The binder covered one face of the β-sheet of the bacterial small ribosomal subunit protein bS6, along with the strand at the sheet's edge and the neighboring loops. All structures and outcomes here were computed: effects on binding were predicted by scoring modelled interfaces, and none was measured.

Target sequence: MNLYEHTIVARQDTSPAQVKQLTEKYSKIVEKNEGEIVQTEDWGLLNLAYIIKKNKKGIYMHFKIKGPGKIIDELEKNEAIDKNLLRYMTVKVKKFNLEAKYFSKKDEYEKKEYKKEYNRD

Starting binder, 88 residues: GNYSSEDLIMALIKLFLDGEPEALRELIEMAPEFPDVEVTANDGSLTMEIEEDGTIDISISDKFGDIAAKISSEKDIEDLIKKYIKKQ

The predicted pose of the binder on its target:
Amino acid sequence: MNLYEHTIVARQDTSPAQVKQLTEKYSKIVEKNEGEIVQTEDWGLLNLAYIIKKNKKGIYMHFKIKGPGKIIDELEKNEAIDKNLLRYMTVKVKKFNLEAKYFSKKDEYEKKEYKKEYNRD
Amino acid sequence: GNYSSEDLIMALIKLFLDGEPEALRELIEMAPEFPDVEVTANDGSLTMEIEEDGTIDISISDKFGDIAAKISSEKDIEDLIKKYIKKQ
Repeated sequence: MNLYEHTIVARQDTSPAQVKQLTEKYSKIVEKNEGEIVQTEDWGLLNLAYIIKKNKKGIYMHFKIKGPGKIIDELEKNEAIDKNLLRYMTVKVKKFNLEAKYFSKKDEYEKKEYKKEYNRD
Repeated sequence: GNYSSEDLIMALIKLFLDGEPEALRELIEMAPEFPDVEVTANDGSLTMEIEEDGTIDISISDKFGDIAAKISSEKDIEDLIKKYIKKQ
């Protein structure tokens, strides 16, 4: 069994309902392929370094996945043809840090100028 | 260790989304805490492994081609970054 951190980036104009649908779609692909969704995170709207298909921003969705490598093959097949997605990336890892939140205060994307120290226990 | 999985993921995003050459330095600094890194993306890939003697083997593929390096010193890092910039 392998551990994967899987990130997909959707078009900037993707609605919250569509984000839910995309998250559910890819979660189901994982589950159908002998996998487990350990954790999901909605990273929200983030800048892109360059314009991709006329998008200056993208909506990032992150999945921590446990299962056989065939899950990644099936995910990528579906992501490559999904017109809602701009990019996808998979990182094979040896362990998860489930206490860390990459963007643990999603409200911080709409944030005031302040610094928040990450929880590092 | 001083590095988390989010540090690794953010460095990879910087490399593959932003094309920031200094992200390679960040990844190499993380290697002892993430000794076998394998990345696939729609426009590239990366592998990073550590040999028994502590040498870091790194391979990067993108739409501009492939680079491979063995890292055992600061000079190797500088050479890799220089090659990466030149390839772009």

At the start, the binder's first helix laid I9, L12, I13 and L17 against a patch that included target W43, Y60, M89 and V91. Its first strand and the following loop paired with the target's backbone at Y88, T90 and K92. Each step mutated the reference, meaning the best binder so far, and was compared with it.

The first step, S5N with L8F, scored below the starting design. Both sites lay in the first helix. N5 exchanged the serine's hydrogen bond to target Y102 for one to the backbone of target K95. L8 had only grazed target V91 and V93, and the bulkier F8 found no lasting contact.

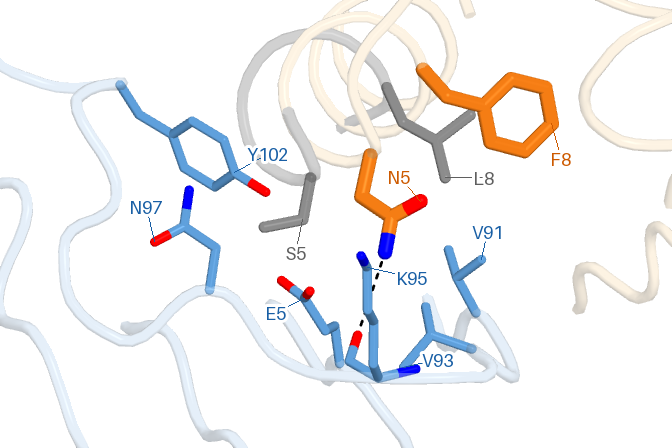
S5N and L8F near target V91, V93, K95 and Y102, with old side chains gray, new ones orange and target residues blue. The close-ups each come from a single predicted structure, whose polar contacts are dashed; only those that persist from model to model count as bonds in the text.

E38D and A41I, in the first strand, ranked lower too. E38 had paired with the backbone of target K92 and A41 had rested on target M89. The mutant could not be placed reliably on the target, so its contacts offered no explanation.

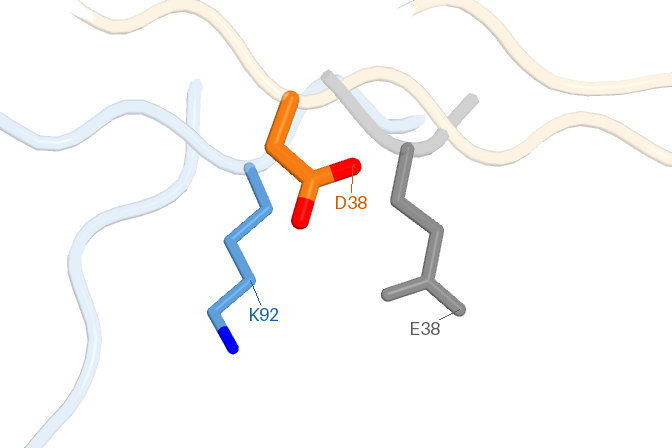
E38D beside target K92.

The predicted effect of S5Q with D36E was positive, and this design became the reference. Q5 gave up the bond to target Y102 but hydrogen-bonded to target E5 and the K95 backbone while lying against target V93. Glutamine's longer reach plausibly allowed this bridging. In the strand, E36 lost the aspartate's salt bridge to target K94, which made Q5 the likelier source of the gain.

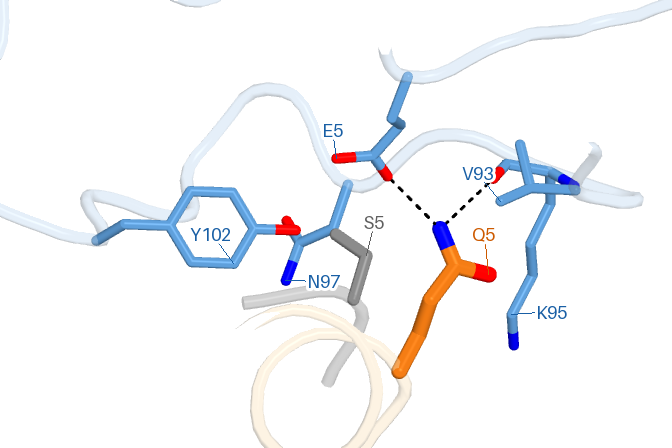
S5Q among target E5, V93, K95 and Y102.

M10K, L17K and T40S together were far inferior by the score. L17, near the end of the first helix, had nestled among target T7, V9, Y60, R87, Y88 and M89. Of these, K17 kept only Y60, turning instead to target L46 and A49, as might be expected of a charge in a largely nonpolar pocket. K10 lost most of the methionine's packing on target Y102 and F103, while S40 kept the threonine's hydrogen bonds.

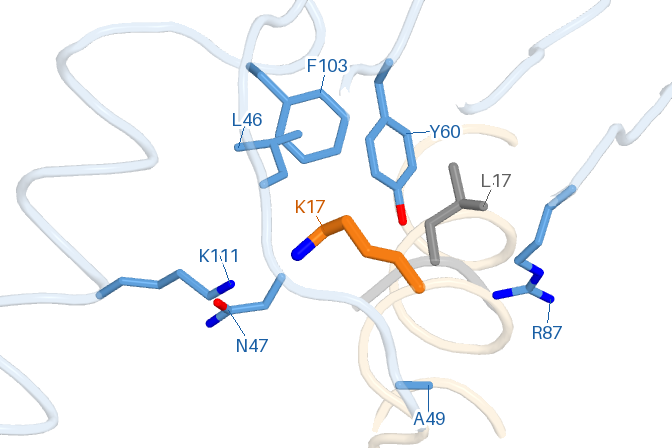
L17K near target L46, A49, Y60 and R87, with the old binder laid onto the new pose.

E6L with E20D was predicted to be harmful. E6, early in the helix, had hydrogen-bonded to target N97 and touched target A100 and Y102. Leucine, unable to form that bond, met target W43 instead, and binder I9 came away from target V91, suggesting a shifted helix. In the loop after the helix, D20 lost a faint contact with target A49.

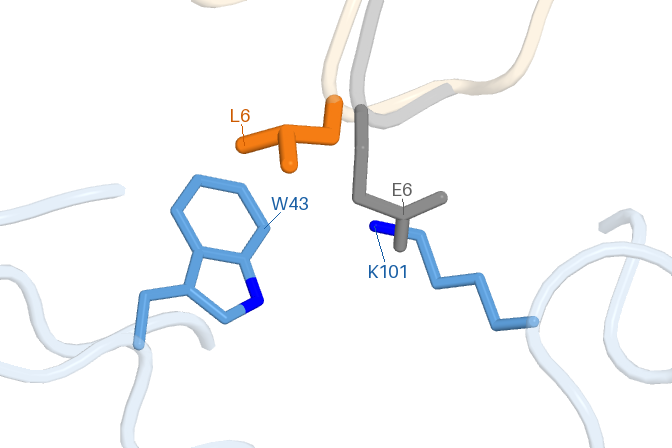
E6L with target W43 and K101, the old binder laid onto the new pose.

Next, Q5E and N42V scored far below the reference. The binder's new glutamate lost all of the glutamine's bridging, perhaps repelled by target E5. V42, just past the strand, kept the backbone pairing with target Y88 but lost the asparagine's additional hydrogen bonds to it. Either loss could have mattered.

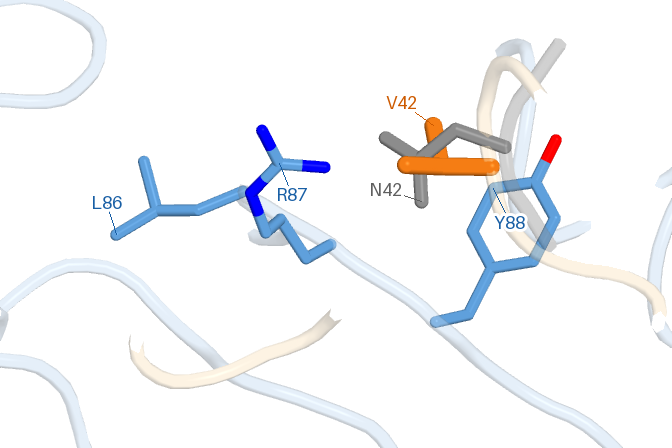
N42V beside target L86, R87 and Y88.

L12V with F16Y, on successive helical turns, had a strongly negative predicted effect. L12 had spanned target M89 and V91, whereas the shorter valine reached only M89. Y16 lost the phenylalanine's packing on target M89 and its backbone bond to target R87. The hydrophobic center of the interface appeared to have loosened.

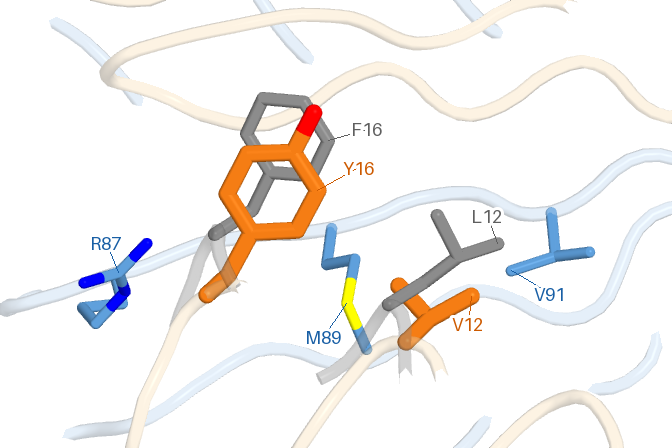
L12V and F16Y facing target R87, M89 and V91.

M10K and T40S, now without L17K, were predicted to be harmless, and the reference stayed unchanged. K10 left target F103 but lay against target Y102 and bonded to its backbone. S40, like threonine, offered a hydroxyl to target E76 and paired with the backbone of target T90. This singled out L17K as the likely cause of the earlier steep drop.

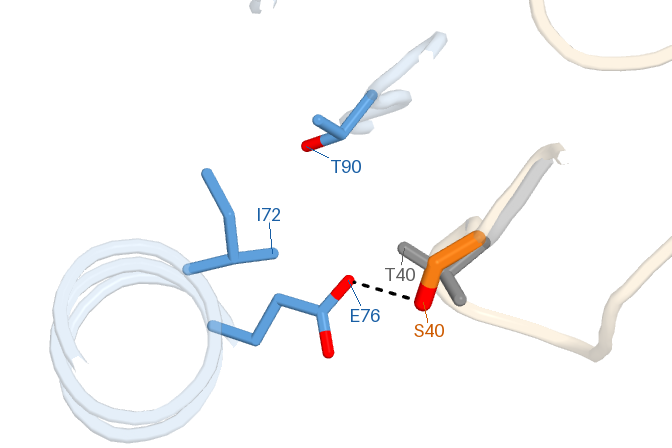
T40S near target I72, E76 and T90.

E6N with L17I ranked higher and was carried forward. N6 traded its bond to target N97 for bonds to target Y102 and the K101 backbone. I17 touched fewer residues than leucine had, but kept a nonpolar side chain against target V9, Y60 and R87. The contacts did not settle which mutation helped.

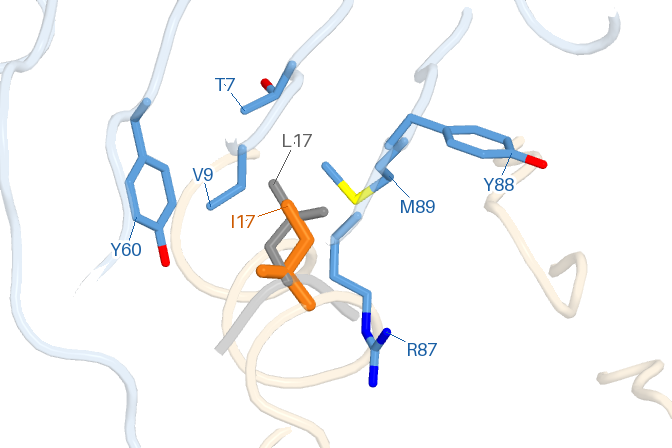
L17I among target V9, Y60, R87 and M89.

D18E and G19A, where the helix gave way to a loop, were inferior by the score. E18 still rested on target A49, and A19 pressed more closely on target Y50 than glycine had, yet binder N6 lost its bond to target Y102. The turn may have needed glycine's flexibility, though the local contacts showed no clear cause.

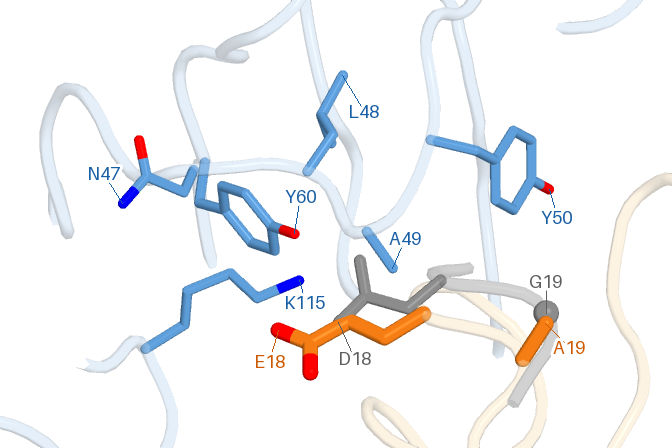
D18E and G19A beside target L48, A49, Y50 and Y60.

For I9M, F16M and E38M, the predicted effect was negative. M9 held on to target E5 and V91 but lost target Y102, and binder N6 lost both its hydrogen bonds. M16 and M38 kept their predecessors' contacts with target M89 and K92, respectively. A rigid, branched isoleucine may have seated this end of the helix better than a flexible methionine.

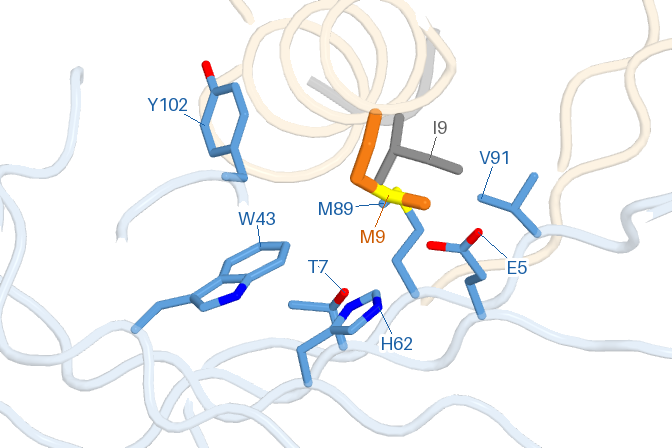
I9M among target E5, W43, V91 and Y102.

N6E, F16M and T40S scored above the reference and replaced it. The restored E6 lay on target A100 and Y102, without the asparagine's hydrogen bonds and close to the like-charged target E5. M16 still covered target M89, and S40 retained its bonds to target E76 and T90. Binder D18 gained a bond to the backbone of target A49, but the contacts did not clearly explain the improvement.

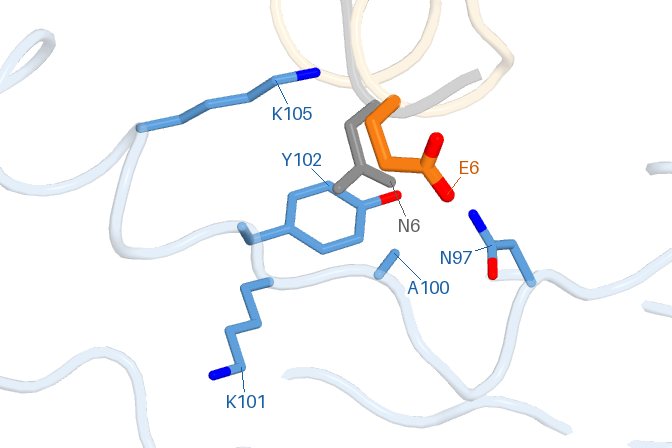
N6E near target N97, A100, K101 and Y102.

Q5K with S40T ranked much lower. K5 formed a salt bridge with target E5 and kept the glutamine's contacts with target V93 and K95. T40 bonded as serine had, while binder D18 lost its bond to target A49. Since earlier references had carried threonine, suspicion fell on the lysine, though its contacts looked favorable.

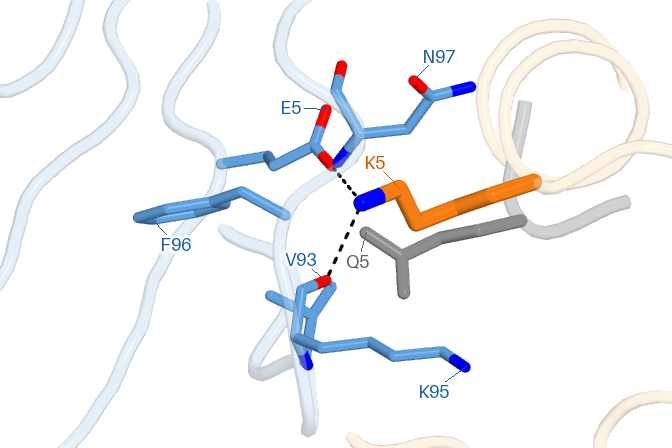
Q5K among target E5, V93 and K95.

E20I, V39F and D43Y were predicted to be very harmful, and no dependable pose emerged. In the loops, E20 had touched target A49 and D43 had lacked a steady partner. V39 had fitted against target M89 and V91 from the strand, where a phenyl ring may have been too large.

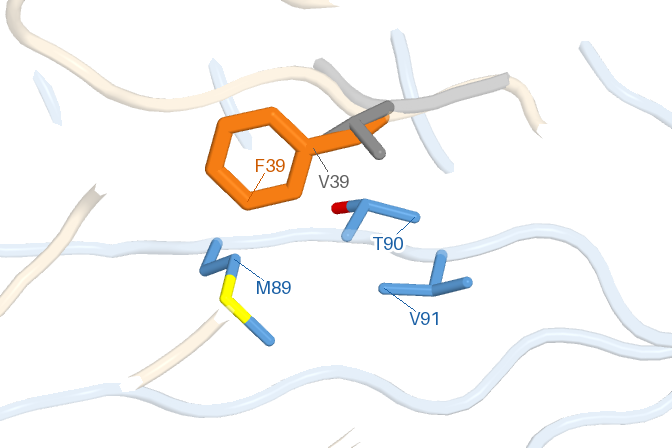
V39F facing target M89, T90 and V91.

E33N, I50V and K87M ranked about level with the reference and were not kept. They lay in the second helix, second strand and third helix, and none held a contact with the target before or after, consistent with the neutral result.

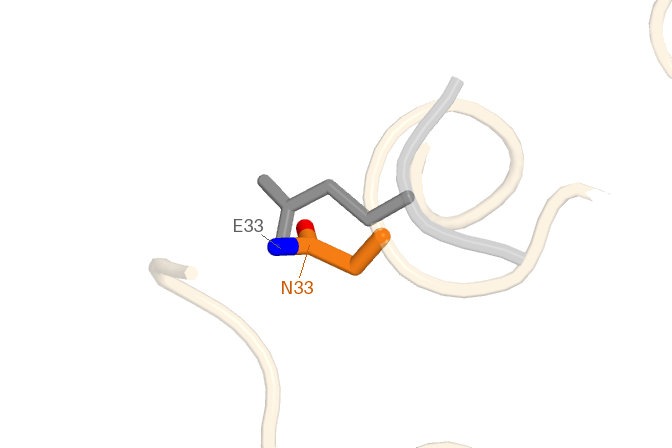
E33N, with no target residue close enough to be drawn.

L12Y, E20P and E38L scored far below the reference, and the binder's placement was uncertain. Tyrosine may have crowded the site that L12 filled between target M89 and V91. Proline constrained the loop beside target A49, and leucine could not reproduce the salt bridge from E38 to target K92. Their separate effects remained unknown.

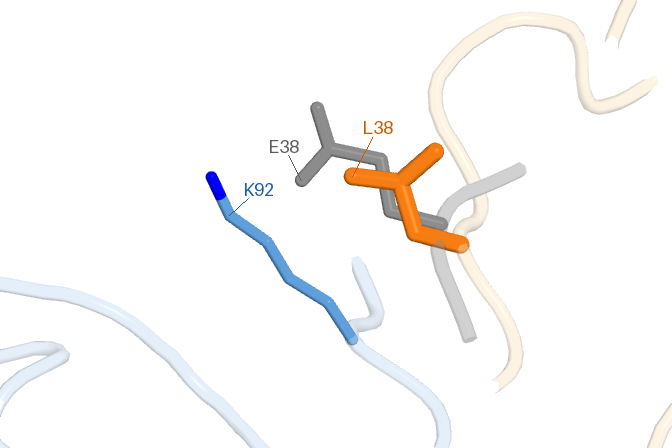
E38L beside target K92.

The best design was therefore the one from the twelfth step, which differed from the start by S5Q, F16M, L17I, D36E and T40S. It ranked far higher than the start and had a confidently modelled interface.

Final binder: GNYSQEDLIMALIKLMIDGEPEALRELIEMAPEFPEVEVSANDGSLTMEIEEDGTIDISISDKFGDIAAKISSEKDIEDLIKKYIKKQ

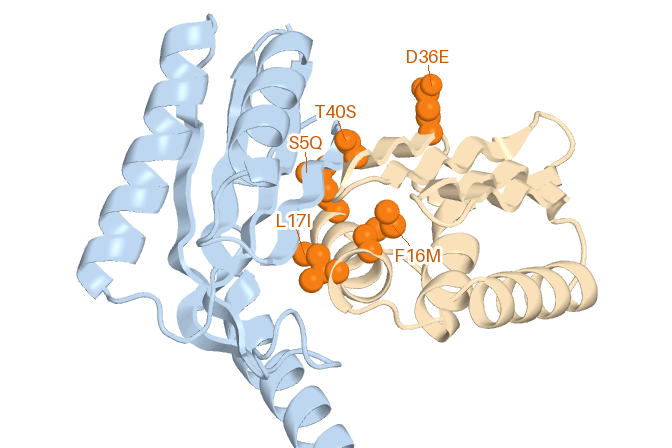
The final complex, with the target pale blue, the binder pale orange and side chains changed from the start as orange spheres.

Overall, the predictions favored medium-sized nonpolar side chains over the target's sheet: binder I9, L12, M16 and V39 around target M89 and V91, I13 on target W43, and I17 by target V9 and Y60. They also favored an intact strand pairing with target Y88, T90 and K92, supported by binder E38, a small hydroxyl side chain at position 40 for target E76, and N42. At the start of the helix, the preferred designs had a neutral glutamine at position 5, bridging target E5 and K95, and a polar residue at position 6 near target Y102.

Because mutations came in groups, most of these preferences were inferences. The best-supported choice to avoid was lysine at binder position 17. The predictions also disfavored designs with either charge at position 5, a smaller or aromatic residue at 12, or added bulk at 39 or 41.